Q: What chemical problem does this site pose for a binder?

A: The target, a cyclin-like domain-containing protein from Euplotes crassus, presents helices and loops where charged side chains lie among aromatic and aliphatic ones. A binder has to cover the nonpolar surface without leaving buried charges unpaired. Every structure and binding outcome discussed here is computed, not measured.

Q: Here is the target: MSGDAITLIPEARVMATTMTQINKVSRSAFKCRDFIKMSLDDYLQRIYQYSECHESCFVMAMIFIERVLQEYSASSKSLPFNVYTLCLASMVLAIKLSEDDTCNNEFYARLGGVSNDEMVELELELLKLIKFDIFISKEEFTSYQKEMISYQS

And here is the starting nanobody: QVQLVESGGGLVQAGGSLRLSCAASGFTDDDEDMAWYRQAPGKEREWVAAIIWPTGSTRYADSVKGRFTISRDNAKNTVYLQMNSLKPEDTAVYYCNVEYNEGDGDFDNYWGQGTQVTVSA

Co-folded model of the target and the binder:
Amino acid sequence: MSGDAITLIPEARVMATTMTQINKVSRSAFKCRDFIKMSLDDYLQRIYQYSECHESCFVMAMIFIERVLQEYSASSKSLPFNVYTLCLASMVLAIKLSEDDTCNNEFYARLGGVSNDEMVELELELLKLIKFDIFISKEEFTSYQKEMISYQS
Amino acid sequence: QVQLVESGGGLVQAGGSLRLSCAASGFTDDDEDMAWYRQAPGKEREWVAAIIWPTGSTRYADSVKGRFTISRDNAKNTVYLQMNSLKPEDTAVYYCNVEYNEGDGDFDNYWGQGTQVTVSA
């Protein structure tokens, strides 16, 4: 029902496709089992629509996810996420860093289908894994954005 | 059992206004998000507007921002869509949607039967 016929913006489509593939190929990287009963496409579209975020937030989120996956590769320690909660935490971090008018964590928790306590924990775990390195240079952003757009076809 | 009944559709000339209503029954909680979607002939259903629990914050698709207003009357358990400055491209069947979300990963969605809006040039 919720997946009917909504056009996903290109950045969100690439993120959904990429993360779906990662979940198929590298499921063991994620410690937490999936519990969200919505397609990842619909989940990301919902975040875009209700958060009113700029599409650049998807580029930022994928950069943060890449940093998380690099830490996994280095440590081999399973990540305290499933694919959905990693996407949620990364998008919320991107939104809070880039948007002037943001919402409280109760809103984002509800948006993501998780509890308030879990939303706080997800944000903290993400920040720890990227070692609080939240800076994204214009060069890094532009390079990643070009790469994402090249995959959308 | 949850029931959603839309009303207020009809035929209107471009530039005109309509007010859609969605009467909701069978709800036991106030923790649902309510939305309007629309589907034009030969096109996919698209999201139009939402009013989001608990704050009553509103969200709008870019195509309707500034022209449409969603509101909710909790006492009547009714959501409204005030549609002003209507254009022929607003012609569609409009559907009321209610979504329950309790933070457990289930997103239960309910839909009304739809009400036709036709905007003539």

How are its mutants compared?

A: Each is judged against the parent, the best design so far. Numbering is sequential along each chain and follows no antibody scheme.

Q: In the binder's CDR3, Gly105 makes backbone hydrogen bonds with target Lys37 and Gly113. Does Gly105Leu weaken or strengthen the association?

A: It is predicted to strengthen it greatly, and this mutant becomes the parent. Leucine keeps the bond to Gly113 and settles against target Ile36, Tyr43 and Tyr84, probably burying nonpolar surface that glycine cannot cover. The backbone bond to Lys37 goes, as does binder Asp106's packing there, while framework Tyr37 and Arg45 gain contact with target Ile6.

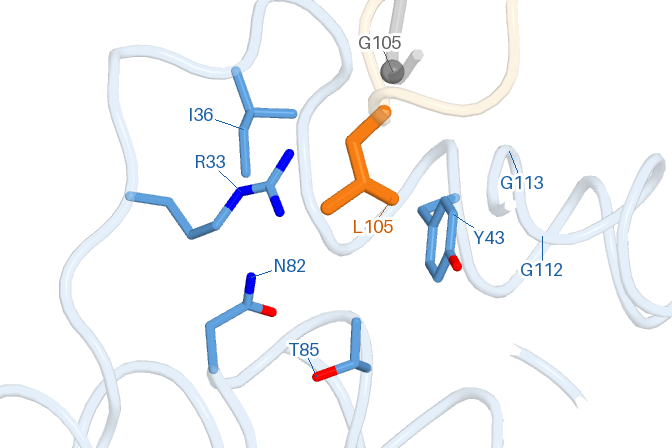
Gly105Leu is shown near target Ile36, Tyr43 and Gly113, with the old residue gray, the new one orange and target residues blue. These views use one predicted model apiece and draw its polar contacts as dashes; only those that persist from model to model count as bonds in the text.

Q: Trp53 in CDR2 rests against target Arg110, and Asp104 in CDR3 bonds through its backbone to target Arg33 and Gly113. Does Trp53Ser + Asp104Tyr bring stronger binding?

A: Yes, stronger binding is predicted, and both changes join the parent. Ser53 makes a backbone hydrogen bond to Arg110. Tyr104 lies against target Val114 and Glu118 and hydrogen-bonds to the latter. A ring with a polar tip plausibly suits that mixed surface, though neither change can be credited alone.

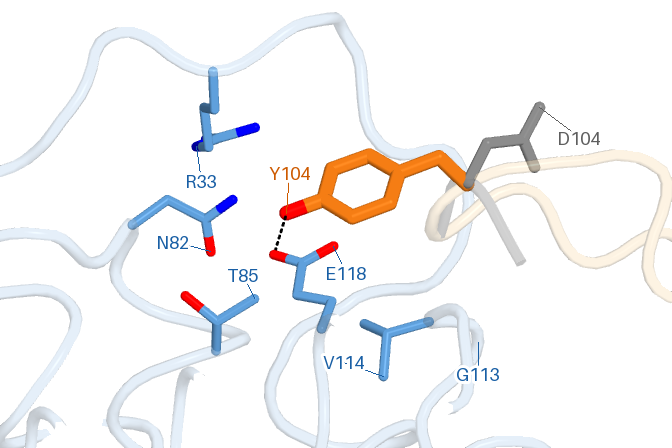
Asp104Tyr is shown with target Arg33, Val114 and Glu118.

Q: The backbone of CDR1 Asp31 bonds to target Arg110, while CDR3 Phe107 nestles among target Met38, Tyr43, Arg46 and Gly113. Is Asp31Trp + Phe107Ser favorable for binding?

A: No, it is predicted to be highly unfavorable, and the parent stays. The mutant cannot be placed reliably on the target. Serine may leave the ring's space empty, but the bulky tryptophan could also contribute.

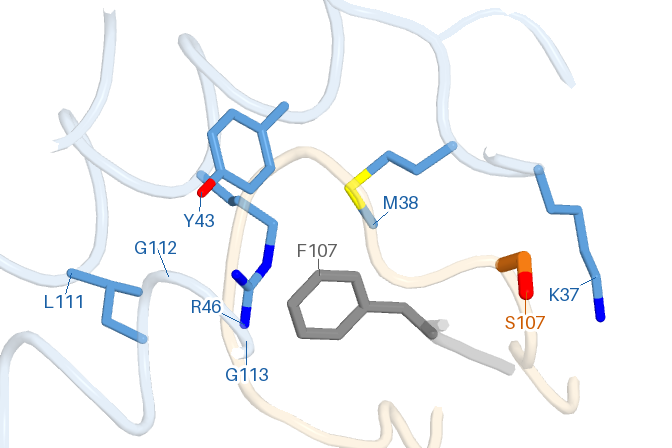
Phe107Ser is overlaid on the parent's pose beside target Met38, Tyr43 and Arg46.

Q: Binder Ser53 has its backbone bond to target Arg110, and binder Phe107 occupies that same niche. What is the expected outcome of Ser53Gly + Phe107Tyr?

A: Binding is likely impaired relative to the parent. Gly53 only grazes Arg110. Tyr107 meets target Met38 and Asp42 but leaves Tyr43, Arg46 and Gly113. The hydroxyl may fit the niche poorly, or glycine may loosen CDR2.

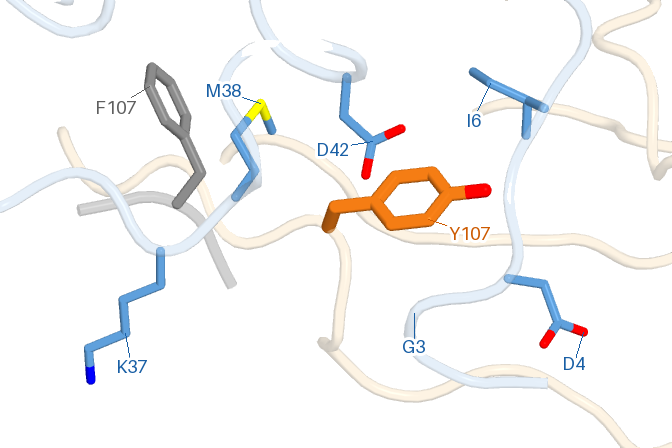
Phe107Tyr is shown near target Lys37, Met38 and Asp42, with the parent overlaid on the mutant's pose.

Q: Ile52 in CDR2 leans on target Tyr50. Is Ile52Thr expected to increase affinity?

A: No, a decrease is expected. Threonine hydrogen-bonds to target Arg110, and other hydrogen bonds form to target Gln49 and Tyr50. However, neither this position nor framework Trp47 now packs against Tyr50, and binder Ser53 loses its bond. The polar gains apparently do not repay the lost cover over the ring.

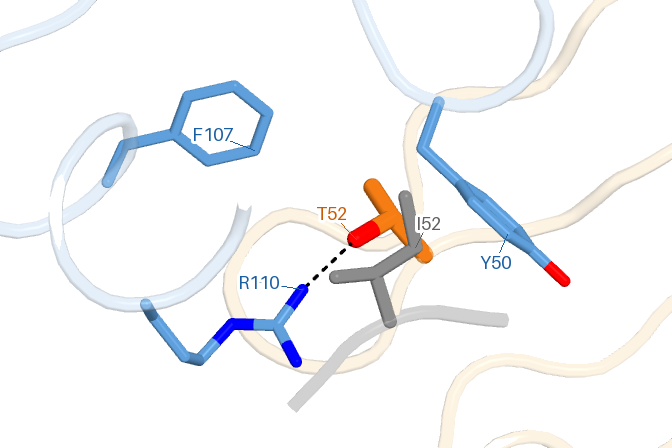
Ile52Thr is shown with target Tyr50, Phe107 and Arg110.

Q: Asp30 in CDR1 has no lasting contact with the target. Does Asp30Ile weaken or strengthen the association?

A: It weakens it in the predictions. Isoleucine finds no stable partner either, so the contacts do not explain the loss.

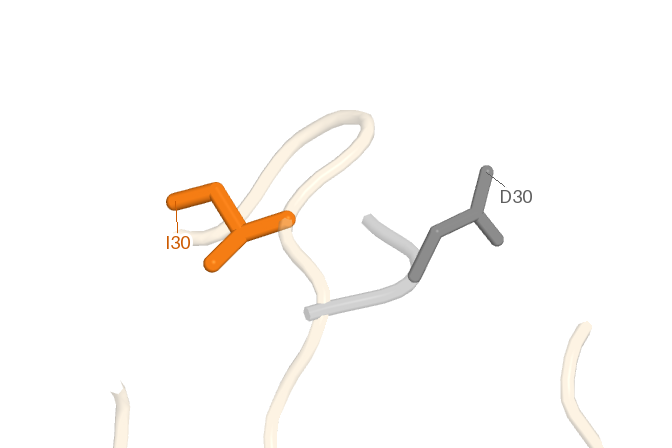
Asp30Ile is shown with the parent overlaid on the mutant's pose and no target residue near enough to draw.

Q: Binder Asp31 bonds to target Arg110, and binder Ile52 touches target Tyr50. Does Asp31Asn + Ile52Ser bring stronger binding than the parent's?

A: No, predicted binding weakens sharply, and no dependable bound arrangement emerges. Losing nonpolar bulk at binder position 52 would fit the threonine result, although removing a negative charge near Arg110 may matter too.

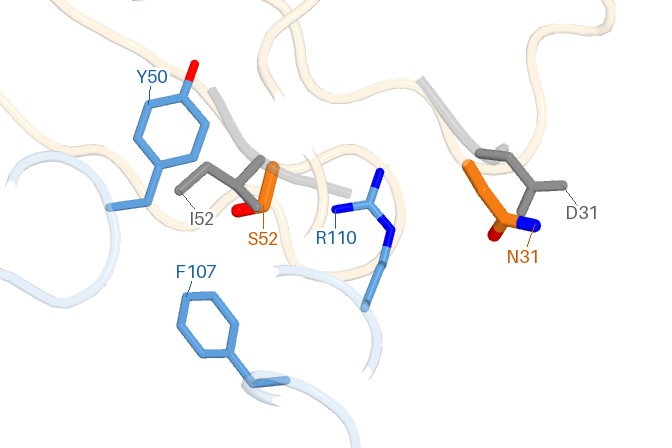
Asp31Asn + Ile52Ser is overlaid on the parent's pose near target Tyr50, Phe107 and Arg110.

Q: Met34 in CDR1 makes no consistent target contact. Is Met34Thr a favorable change?

A: It is predicted to be neutral, neither favorable nor harmful. Threonine does not engage the target either, which probably explains the tolerance. The parent keeps methionine.

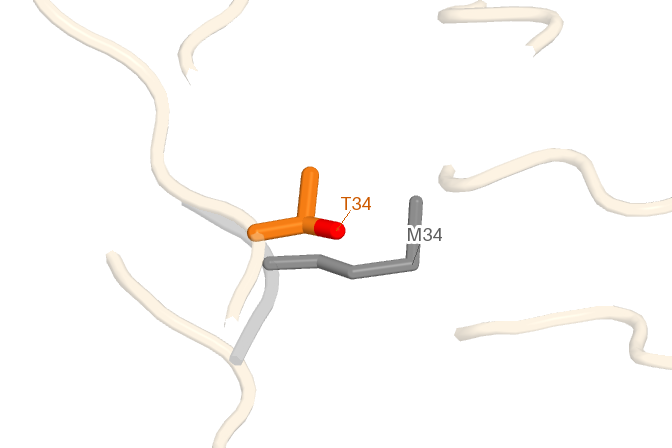
Met34Thr is shown with no target residue close enough to draw.

Q: In CDR3, Tyr104 contacts target Val114 and Glu118, and Asp108 forms a salt bridge with target Lys37. What is expected of Tyr104Val + Asp108Pro?

A: Binding is likely much impaired, and the mutant's placement is uncertain. Valine lacks tyrosine's reach and hydroxyl, while proline removes a charge and constrains the loop. Either change could be responsible.

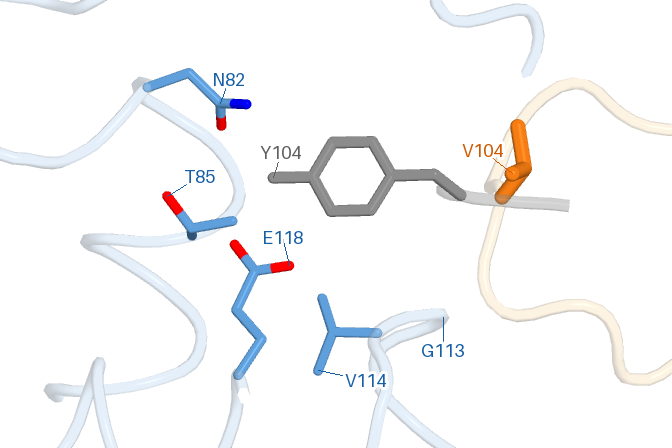
Tyr104Val is overlaid on the parent's pose beside target Val114 and Glu118.

Q: Binder Leu105 sits against target Ile36, Tyr43 and Tyr84, and its neighbor Asp106 just brushes target Lys37. Is Leu105Gly + Asp106Leu expected to increase affinity?

A: No, a large decrease is expected, with no trustworthy model of the complex. This undoes the earlier gain at position 105, and a leucine one place along apparently cannot substitute, though it may do harm of its own.

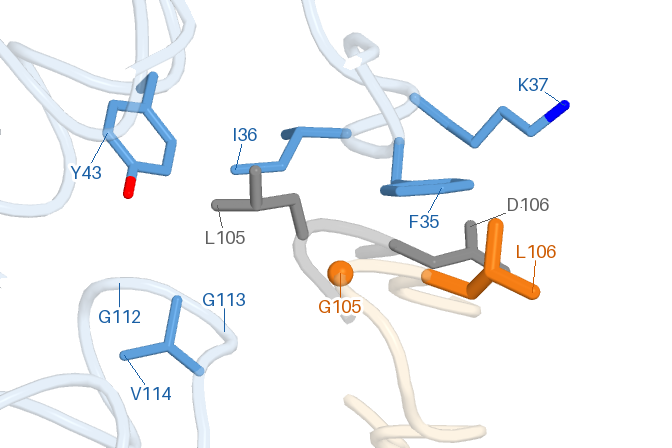
Leu105Gly + Asp106Leu is shown with target Ile36, Lys37 and Tyr43.

Q: Arg59 in CDR2 lies along target Tyr50 and Glu52, bonding to the former's backbone and forming a salt bridge with the latter. Does Arg59Asn weaken or strengthen the association?

A: It is predicted to weaken it severely, leaving the binding geometry unresolved. Asparagine is neutral and probably too short to reproduce those interactions.

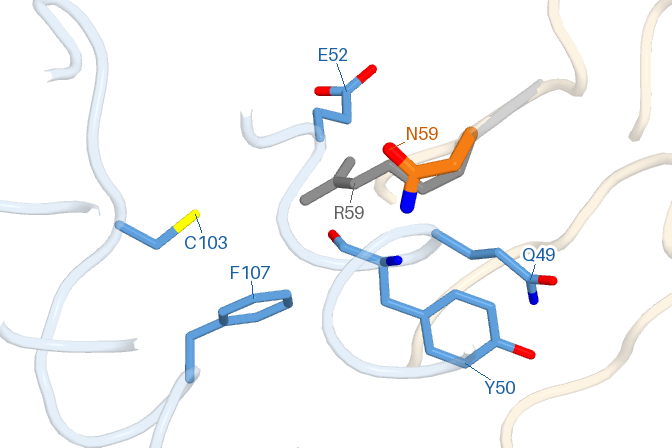
Arg59Asn is overlaid on the parent's pose near target Tyr50 and Glu52.

Q: Glu99 in CDR3 presses against target Arg46 and pairs with its charge. Does Glu99Asp bring stronger binding?

A: No, computed binding is far weaker. Aspartate keeps the salt bridge but loses the packing. Framework Trp47 also comes off target Tyr50, while polar contacts appear with target Thr7, Gln49 and Glu52. The shorter side chain may force the binder to shift to reach Arg46.

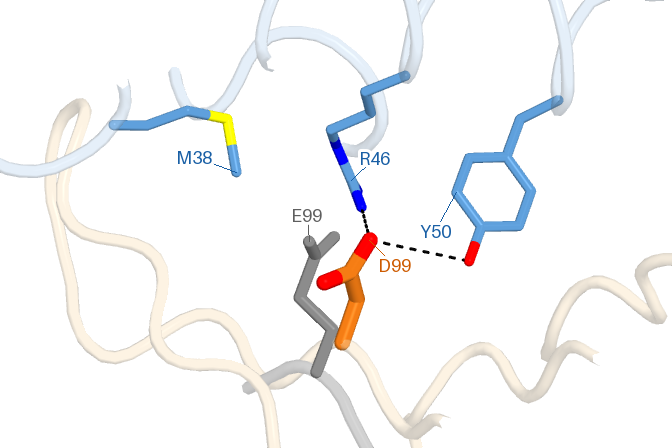
Glu99Asp is shown with target Met38, Arg46 and Tyr50.

Q: Besides covering its nonpolar patch, binder Leu105 shares a backbone hydrogen bond with target Gly113. Is Leu105Pro favorable?

A: No, it is modelled as strongly unfavorable, and no convincing complex forms. Proline lacks both leucine's reach and a backbone NH, so it could spoil the packing and the hydrogen bonding together.

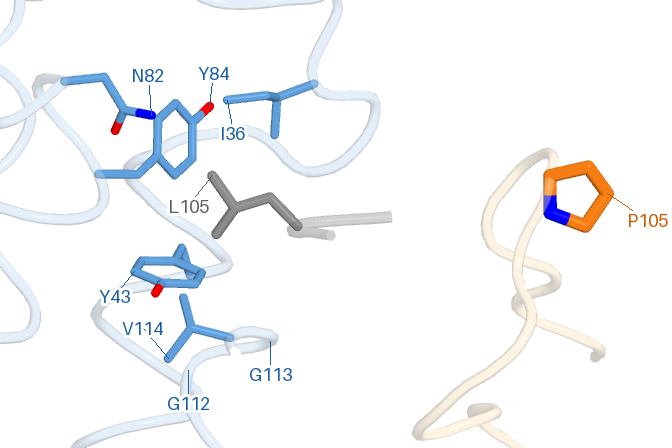
Leu105Pro is overlaid on the parent's pose among target Ile36, Tyr43, Tyr84 and Gly113.

Q: Gly103 in CDR3 has only glancing contact with target Gly113. What is the expected outcome of Gly103Asn?

A: Binding is likely impaired. Asparagine makes no persistent contact, although binder Leu105 gains packing with target Thr85, and binder Asp106 with target Lys37. These contacts do not account for the decline. Perhaps the loop needs glycine's flexibility.

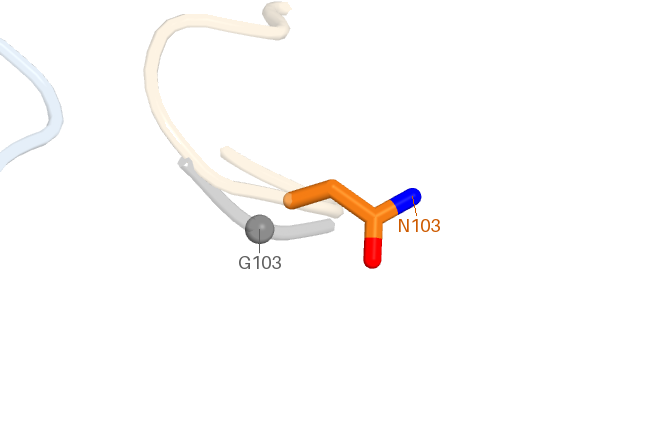
Gly103Asn is shown with no target residue within drawing range.

Q: Binder Ile52 touches target Tyr50, and binder Tyr104 covers target Val114 and Glu118. Is Ile52Met + Tyr104Ser expected to increase affinity?

A: No, a steep decrease is expected. Methionine retains Tyr50 and also reaches the target's Phe107. Serine gives up Val114 and Glu118, making only a backbone bond to target Arg33. That points toward the missing tyrosine, but does not clear methionine.

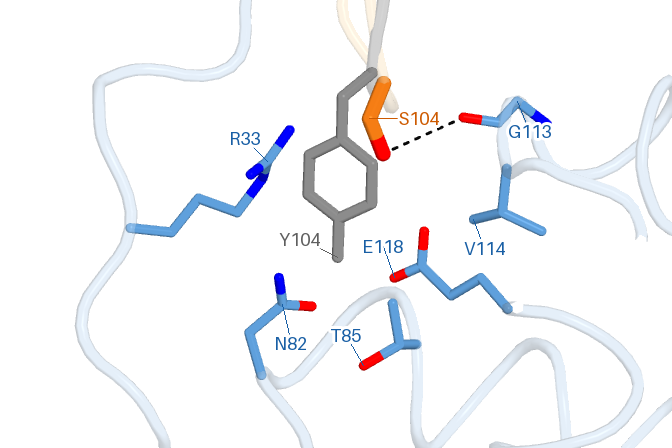
Tyr104Ser is shown with target Arg33, Val114 and Glu118.

Q: Binder Arg59 engages target Tyr50 and pairs with target Glu52. Does Arg59Tyr weaken or strengthen the association?

A: It is predicted to weaken it greatly, and the new contacts cannot be assigned with confidence. Since both a small and a large neutral replacement fare badly, arginine's charge and flexible reach probably matter more than bulk.

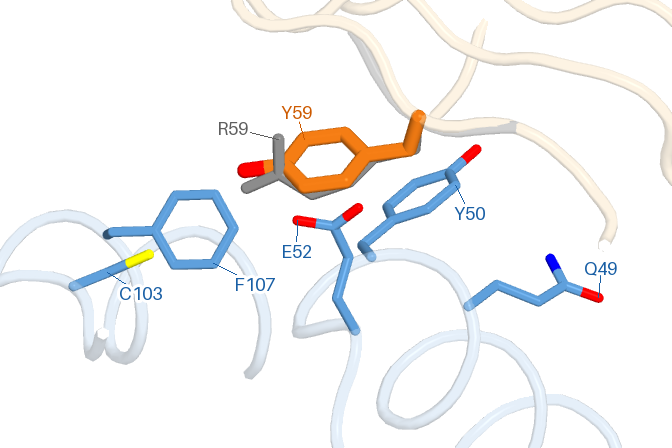
Arg59Tyr is overlaid on the parent's pose beside target Gln49, Tyr50 and Glu52.

Q: Which design comes out best overall?

A: The one carrying Trp53Ser + Asp104Tyr + Gly105Leu. It is predicted to bind far better than the starting nanobody, and its interface is modelled with confidence.

Its sequence is: QVQLVESGGGLVQAGGSLRLSCAASGFTDDDEDMAWYRQAPGKEREWVAAIISPTGSTRYADSVKGRFTISRDNAKNTVYLQMNSLKPEDTAVYYCNVEYNEGYLDFDNYWGQGTQVTVSA

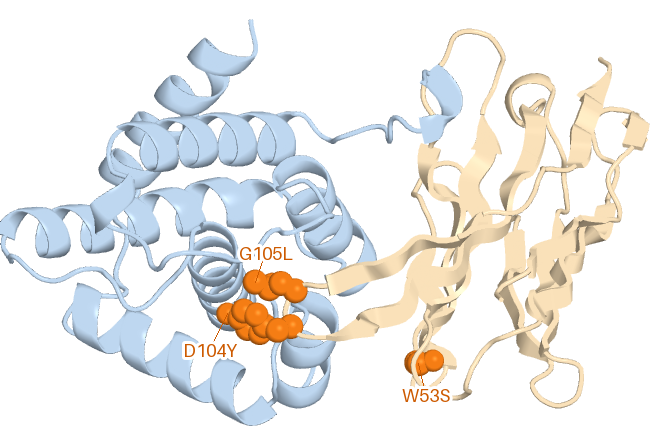
The whole complex is shown with the target pale blue, the binder pale orange and the side chains from Trp53Ser + Asp104Tyr + Gly105Leu as orange spheres.

Q: What does this target want from a binder?

A: In CDR3, the predictions most clearly favor leucine at 105, against target Ile36, Tyr43 and Tyr84, and the full length of glutamate at 99, against target Arg46. They also favor tyrosine at 104, over target Val114 and Glu118, and phenylalanine at 107, beside target Met38 and Tyr43, though that evidence comes from paired changes. In CDR2, they favor nonpolar isoleucine at 52, covering target Tyr50 alongside framework Trp47, and arginine at 59 to pair with target Glu52.

They disfavor shortening these side chains, removing the charge at binder position 59 or putting proline at 105. Extra polar contacts do not appear to make up for lost packing. Even residues with little or no target contact, such as binder Asp30 and Gly103, can cost predicted affinity when changed.